# An antibody Fv against a DUF2000 domain-containing protein

The target was a DUF2000 domain-containing protein: MEKYQKKLVAVLNKQIEVGTVMNVLAHMAVGLGASVENKDELRLIDYVDADGNSHANISELPFIILKAENSNQLRELRKELIKRNVHFVDFPDFIKSIGTFESPEKSRQVKEENIEYYGIAIFDDWDIVTELTKKFSLWK

The starting Fv, numbered sequentially along each chain: VH: QVQLVQSGAEVKKPGASVKVSCKASGYTFTRYSIHWVRQAPGQGLEWMGYIEPYNGDTKYNEKFRGKATMTSDTSASTAYMELSSLRSDDTAVYYCARSYLRRKQFLYWGQGTTVTVSS VL: DIVMTQSPSTLSASVGDRVTITCKASQDISRVLAWYQQKPGKAPKLLISDAKSLRSGVPSRFSGSGSGTEFTLTISSLQPDDFATYFCQQLYTYPLTFGQGTKLEIK

Structure prediction before any mutation:
């Protein structure tokens, strides 16, 4: 049976407006991809068309988009990811907060318990990522 | 190419202090912790602690609290570890190592700095 | 503190042999264990992360297994370059702790 070695998953807060959530996902995907130590694991494809033009750098891996009911589900997921040394990127609200946190310096005033998480993007071993994310349903 | 280059070997008398440097290159210094690991002659590895260069926060193995002081200079991309009140059993090789954020294994190590404490 | 106990402390073997080094944790550390190789006068080299993930450039004859409290490093067919000291390290909780080491010697 053929099986992917690594799994790409994002878990997004369903309470966040869809346009904002799309932006959050894009930011996390950039950070997730850029922070992979062995880039070959991303399985980026260079497609060449009939005229010889390159259409490159799309991963052939499935990128599964799941939803969390609220920020606390994401907070608990984040604790488990850290404990198990899983590769992830999270998106706390203070990055997007209007009039509250507009610069990195202000992030040091925010306690973790007061963060509203918008999403988490994960890239790690298929089995452990599946185990940690199995309770979340597909984004629809 | 991530590189950690440590200062050279030191010979010290008991009671003195020594400051070992670890100069980082090939990455954004403030994004990663620098850990210190010691190895006494013929012995295993001991984790001493880390520093987060972004904010200067440290965590020490309690065994080395009061013996080791970890600092950094972000403008020089350099971490430091100072050992105080040296004794003969502080003789060891001292390594710096970089952990990846939230993935704590040490892929990158300095070459080691031998500190010899002799009377 | 989590105590990491390696066995054996010293292992004598010949080129071509299959060897296994065991590391036991004093409590559950999930998969959060690394294996290092160290040759005299050199810094440790990371071989395996997260119990079983081989680092890029590490020969496929090295493998890791285990979770929870028991872990193994296996070399399927020893090569001359493999004679070294091997350390496990738990990364689950601070302080980070290493096993005492296993010296792999030529028979």
């Amino acid at each position: 049976m053929e099986k992917y070695q690594k799994k790409l998953v994002a878990v997004l807060n369903k309470q966040i407006e869809v346009g904002t959530v799309m932006n959050v996902l894009a930011h996390m995907a950039v950070g997730l991809g850029a922070s992979v130590e062995n880039k070959d694991e991303l399985r980026l494809i260079d497609y060449v068309d009939a005229d010889g033009n390159s259409h490159a750098n799309i991963s052939e891996l499935p990128f599964i988009i799941l939803k969390a009911e609220n920020s606390n589900q994401l907070r608990e997921l984040r604790k488990e990811l850290i404990k198990r040394n899983v590769h992830f990127v999270d998106f706390p609200d203070f990055i997007k907060s209007i009039g509250t946190f507009e610069s990195p310096e202000k992030s040091r005033q925010v306690k973790e318990e007061n963060i509203e998480y918008y999403g988490i993007a994960i890239f790690d071993d298929w089995d452990i990522v599946t185990e940690l994310t199995k309770k979340f349903s597909l984004w629809k | 190419q991530v590189q950690l280059v440590q200062s050279g070997a030191e010979v010290k008398k008991p009671g003195a202090s020594v400051k070992v440097s670890c100069k980082a290159s090939g990455y954004t210094f403030t994004r990663y912790s620098i850990h210190w690991v010691r190895q006494a002659p013929g012995q295993g590895l001991e984790w001493m602690g880390y520093i987060e260069p972004y904010n200067g926060d440290t965590k020490y193995n309690e065994k080395f609290r009061g013996k080791a002081t970890m600092t950094s200079d972000t403008s020089a991309s350099t971490a430091y570890m100072e050992l105080s009140s040296l004794r003969s059993d502080d003789t060891a090789v001292y390594y710096c190592a970089r952990s990846y954020l939230r993935r704590k294994q040490f892929l990158y190590w300095g070459q080691g700095t031998t500190v010899t404490v002799s009377s | 503190d989590i105590v990491m106990t390696q066995s054996p402390s010293t292992l004598s073997a010949s080129v071509g042999d299959r060897v296994t080094i065991t590391c036991k944790a004093s409590q559950d550390i999930s998969r959060v264990l690394a294996w290092y190789q160290q040759k005299p006068g050199k810094a440790p080299k990371l071989l395996i992360s997260d119990a079983k993930s081989l680092r890029s450039g590490v020969p496929s004859r090295f493998s890791g297994s285990g979770s929870g409290t028991e872990f193994t490093l296996t070399i399927s067919s020893l090569q001359p370059d493999d004679f070294a000291t091997y350390f496990c390290q738990q990364l689950y909780t601070y302080p980070l702790t290493f096993g005492q080491g296993t010296k792999l010697e030529i028979k």

All structures and binding effects here were computed rather than measured, and reflect how a structure prediction model judged each interface.

## CDR-L1 and the start of CDR-H3

The first variant combined VL R31->M and VL V32->D. VL R31 had formed a salt bridge with target D124, hydrogen-bonded to the backbone of target R84 and N85, and rested against target I128. VL V32 had lain against the same R84 and N85.

The variant ranked far worse than its parent, the starting design, and could not be placed reliably on the target. Removing a positive charge and adding a negative one near an acidic target residue may both have hurt.

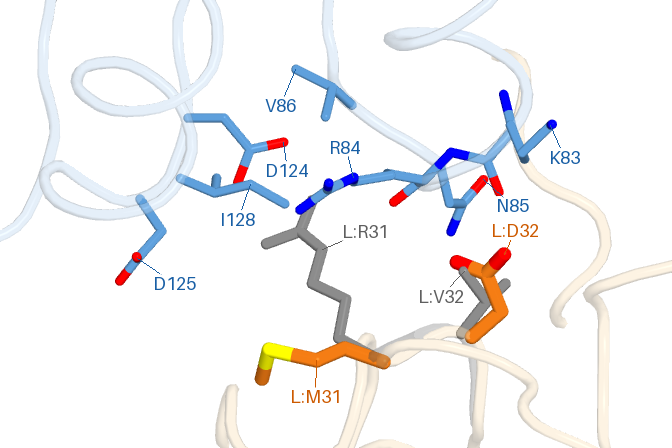
VL R31->M and VL V32->D laid onto the parent's pose near target R84, N85 and D124, with old side chains gray, new ones orange and target residues blue. These views use one predicted model apiece and draw its polar contacts as dashes; the discussion ignores those that don't recur across predictions.

Next came VH Y100->N and VL S30->G. The tyrosine had leaned on target S35 and hydrogen-bonded to its backbone, while VL S30 had only grazed target R84.

The modelled interaction became much weaker, with no dependable pose. Asparagine may have been too small to stand in for the ring, or glycine may have loosened CDR-L1.

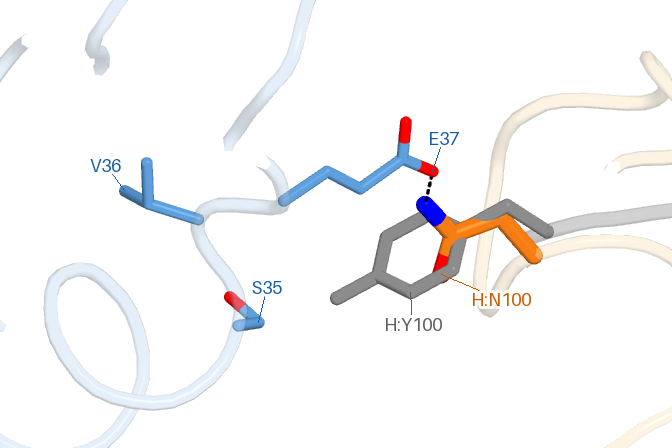
VH Y100->N beside target S35, V36 and E37.

## CDR-H3 and the light-chain rim

Another variant carried VH R102->H, VH Q105->R, VL Y92->L and VL T93->E. VH R102 had touched target F88 and paired with target D90, but sat near the like charge of target R78. VH Q105 had hydrogen-bonded to target N85, VL Y92 had rested on target K83, and VL T93 had no consistent partner.

It ranked about level with the parent, which was kept. VH H102 lay against target I82 and F88, VL L92 still met target K83, and VL E93 found no partner. Salt bridges appeared from VH R105 to target E37 and from VL R31 to target D125, so extra charge pairs did not guarantee a better rank.

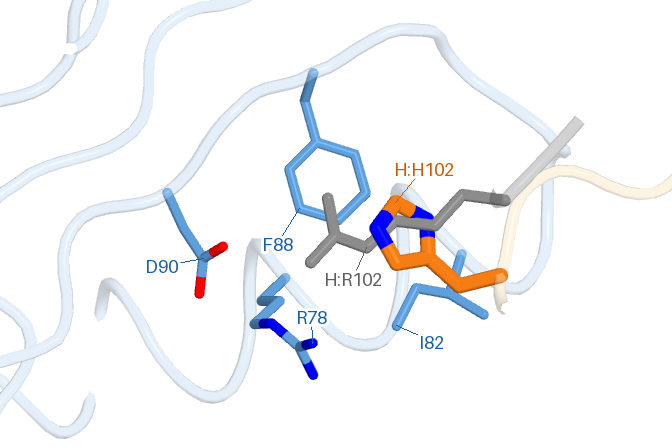
VH R102->H among target R78, I82, F88 and D90.

VH R102->N was then tried with VH L107->T, VL S30->F and VL T93->E. This again removed the arginine beside target R78 and the unengaged VL threonine. VH L107 had only brushed target E37, as VL S30 had target R84.

This variant ranked better and became the parent. VH N102 hydrogen-bonded to the backbone of target F88, VL F30 settled against target R84, and VL E93 paired with target K83. A neutral amide plausibly eased repulsion from target R78, and aromatic rings suit the flat face of arginine, but no single replacement could be credited.

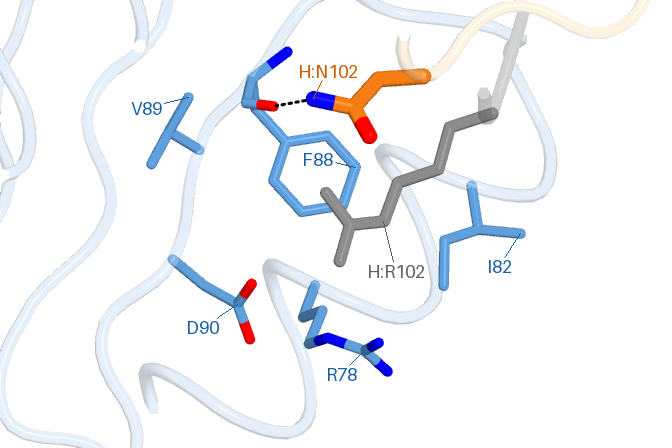
VH R102->N near target R78, F88 and D90.

## CDR-H2, CDR-H1 and the end of CDR-H3

The new parent received VH N55->L and VH Q105->R. The asparagine had skimmed target R108, and the glutamine had hydrogen-bonded to target N85.

The modelled interaction grew stronger, and both replacements were carried forward. In a shifted pose, VH L55 packed against target R108, while target E37 gained a salt bridge from VH R105 and a hydrogen bond from VH Y100. VH N102 lost its bond to target F88. Leucine against arginine's nonpolar stem, the new charge pair, or both could have helped.

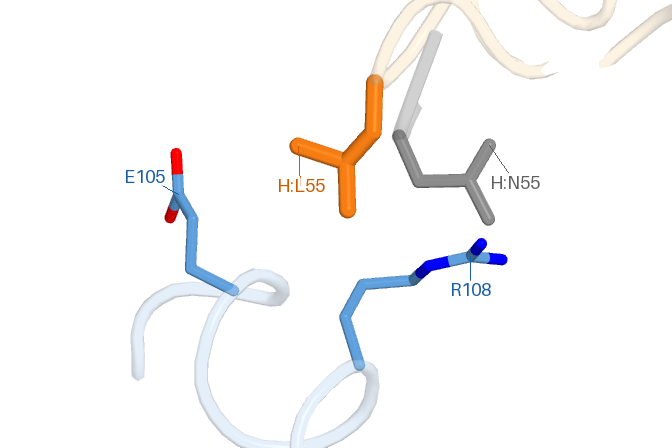
VH N55->L beside target E105 and R108.

The following variant made VH S33->L and two reversions, VH L55->N and VH T107->L. Of the outgoing residues, only VH L55 had a steady contact, with target R108.

The ranking hardly moved, and the parent stayed. VH N55 made only glancing contact, but VH Y54 now lay against target R108 and hydrogen-bonded to the backbone of target P104, perhaps compensating. Neither new leucine engaged the target.

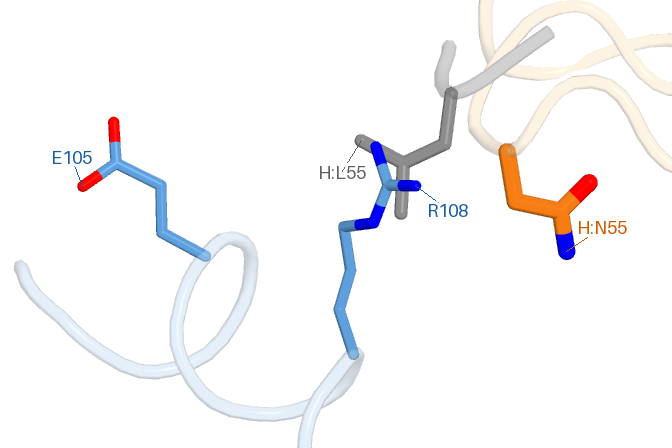
VH L55->N beside target E105 and R108.

VH S33->L and VH T107->L were also tried with VH L55 left in place. Neither old side chain had consistently reached the target.

This too ranked about the same and was set aside. The new leucines found no partners, although VH N102 gained contact with target I82. Alongside the previous variant, this suggested that leucine versus asparagine at VH 55 mattered little in this background.

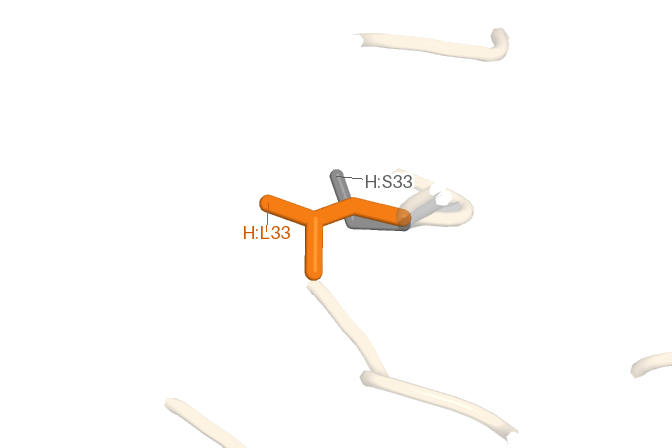
VH S33->L, with no target residue close enough to be drawn.

Then VH S33->L, at a position without target contact, was paired with VH R105->Q, which removed the arginine bridged to target E37.

The modelled interaction was essentially unchanged, so the parent remained. VH Q105 regained its hydrogen bond to target N85, and VH K104 engaged target I82 and N85. Meanwhile, target E37 lost its bonds to VH Y100 and VL R55. The gains and losses may have cancelled.

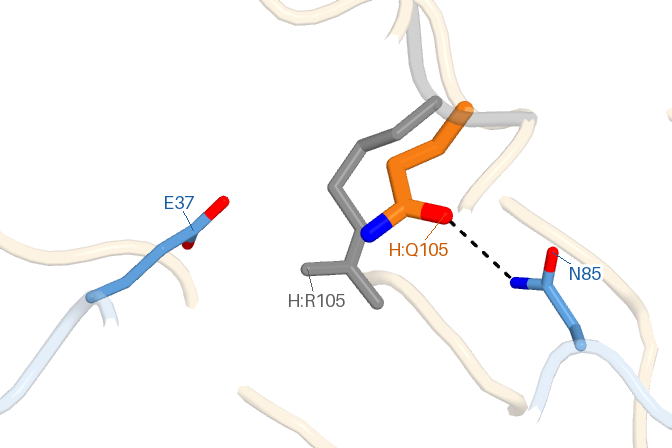
VH R105->Q with target E37 and N85.

## The contacts around target P104 and K83

VH Y54->H and VL Y92->F exchanged two tyrosines for other rings. The first had rested on target P104, the second on target K83.

The variant ranked alongside the parent and was not adopted. Both new rings kept those contacts, suggesting that neither hydroxyl contributed much in this parent.

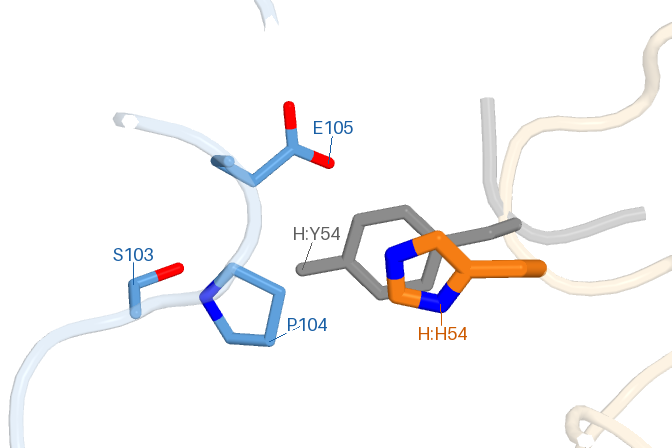
VH Y54->H near target S103, P104 and E105.

VL R31->M returned, now with VL Y92->K. The arginine had held target D124, I128 and the backbone of R84 and N85, while the tyrosine had lain along target K83.

The result ranked far below the parent, and the model settled on no trustworthy pose. Methionine could not supply arginine's polar bonds, and lysine may have repelled target K83. Both variants with VL M31 had fared badly, though neither isolated it.

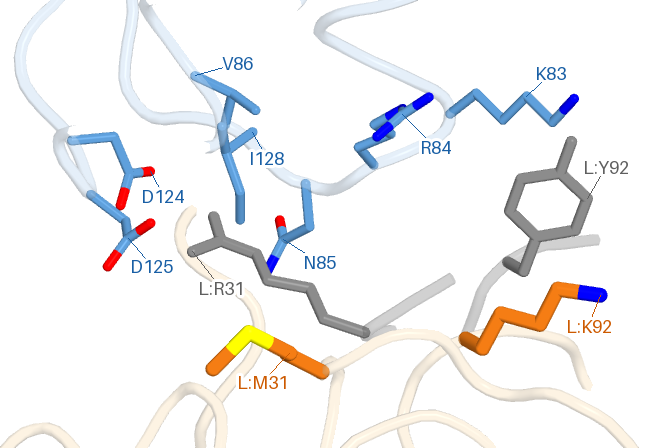
VL R31->M and VL Y92->K near target K83, R84, N85 and D124.

## The heavy-chain loops around target N85 and P104

VH S33->L, VH R105->Q and VH T107->L were next combined. Among the old residues, only the arginine had a steady partner, target E37.

Together they ranked better, giving a new parent. VH Q105 hydrogen-bonded to target N85, VH L101 met target I82, and VH Y54 hydrogen-bonded to target S107 and the backbone of target P104. The new leucines still made no steady target contact, so any effect was probably indirect, perhaps through loop shape. VH S33->L with either other replacement alone had left the rank unchanged, so the benefit seemed to depend on the combination.

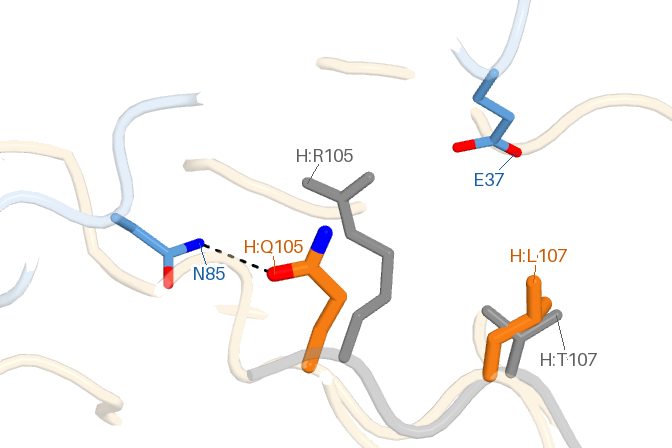
VH R105->Q and VH T107->L with target E37 and N85.

On this parent came VH Y54->F and VH N102->V. Besides its two hydrogen bonds, the tyrosine had packed against target P104 and R108. The asparagine had touched target I82 and F88 and hydrogen-bonded to the backbone of target V86.

The modelled interaction weakened sharply. VH F54 lay against target P104 and E105, and VH V102 kept the old packing, but neither side chain could hydrogen-bond. VH R103 and VH K104 also lost bonds to the target backbone, while VH D57 gained a salt bridge with target R108. The missing polar groups were a likely cause, although the earlier tolerance of VH H54 suggested that tyrosine itself was not always needed.

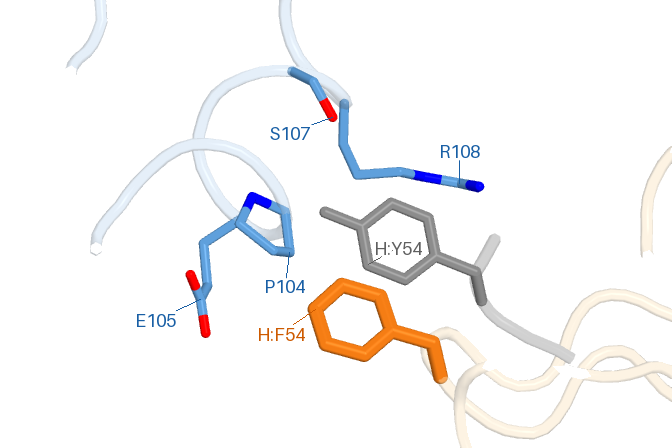
VH Y54->F among target P104, E105, S107 and R108.

## The target surface from I82 to F88, and D124

Two conservative replacements followed, VL R31->K and VL Y92->F. The arginine had contacted target D124, I128 and the N85 backbone, and the tyrosine had touched target K83.

This variant ranked worse than the parent. VL F92 kept its contact, whereas VL K31 held none consistently. Since VL F92 had been tolerated earlier, lysine was the likelier cause: it retained the charge but lacked arginine's broad, flat array of hydrogen-bond donors.

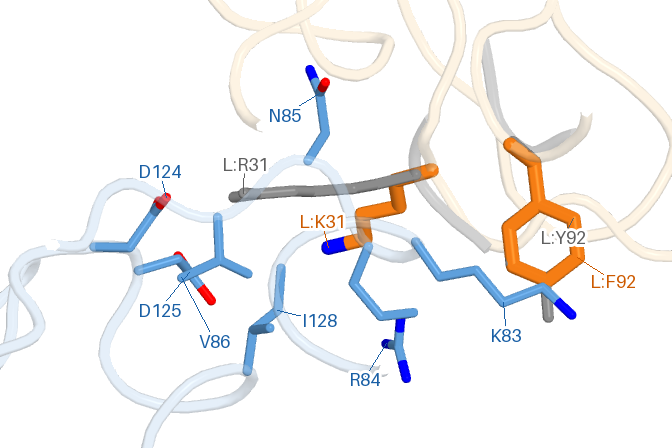
VL R31->K and VL Y92->F near target K83, N85, D124 and I128.

Another variant joined VH Y54->E, VH N102->Y and VH K104->Y. VH Y54 had engaged target P104, S107 and R108, and VH N102 had met target I82, V86 and F88. VH K104 had hydrogen-bonded to the backbone of target I82 and K83 and, through its own backbone, to target N85.

It ranked much worse, leaving no reliable pose to inspect. Two bulky rings may have crowded CDR-H3, and glutamate would poorly mimic a ring against proline, but these effects could not be separated.

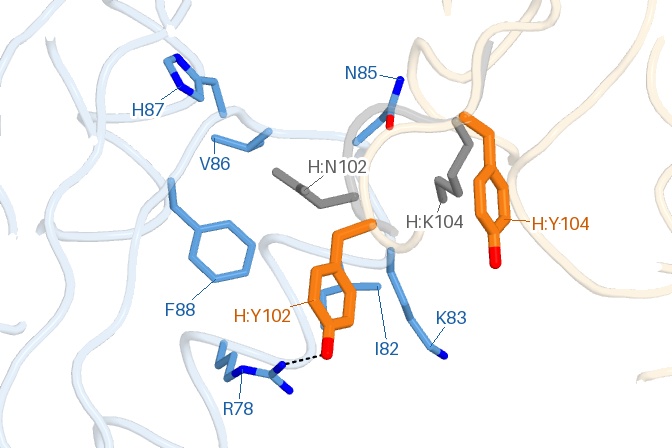
VH N102->Y and VH K104->Y near target I82, K83, N85 and F88.

## The whole interface

The best design came from the variant combining VH S33->L, VH R105->Q and VH T107->L. It ranked far better than the start, with a moderately confident predicted interface. Its net replacements were VH S33->L, VH N55->L, VH N102 in place of arginine, VL S30->F and VL T93->E.

Its sequence was: VH: QVQLVQSGAEVKKPGASVKVSCKASGYTFTRYLIHWVRQAPGQGLEWMGYIEPYLGDTKYNEKFRGKATMTSDTSASTAYMELSSLRSDDTAVYYCARSYLNRKQFLYWGQGTTVTVSS VL: DIVMTQSPSTLSASVGDRVTITCKASQDIFRVLAWYQQKPGKAPKLLISDAKSLRSGVPSRFSGSGSGTEFTLTISSLQPDDFATYFCQQLYEYPLTFGQGTKLEIK

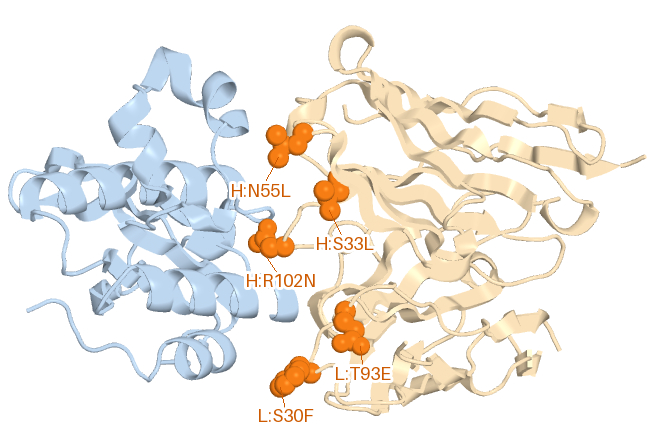
The final complex, with the target pale blue, the binder pale orange and side chains that differ from the start as orange spheres.

The predictions favored a binder that surrounded target N85 with hydrogen bonds, here from VH K104, VH Q105, VL D50 and VL R31. Arginine was preferred at VL 31, where it also paired with target D124. At VH 105, glutamine and arginine were both workable, depending on their neighbors.

Around that center, they favored a compact polar residue at VH 102 beside target I82 and F88, and a ring able to hydrogen-bond at VH 54 by target P104. Aromatic or nonpolar side chains at VL 30, 32 and 92 suited target R84 and K83.

The changes to avoid, each seen only in combination, were replacing VL R31, shrinking VH Y100 and VL S30, adding charge at VL 32, VL 92 or VH 54, stripping the polar groups from VH 54 and 102, and putting large rings at VH 102 and 104.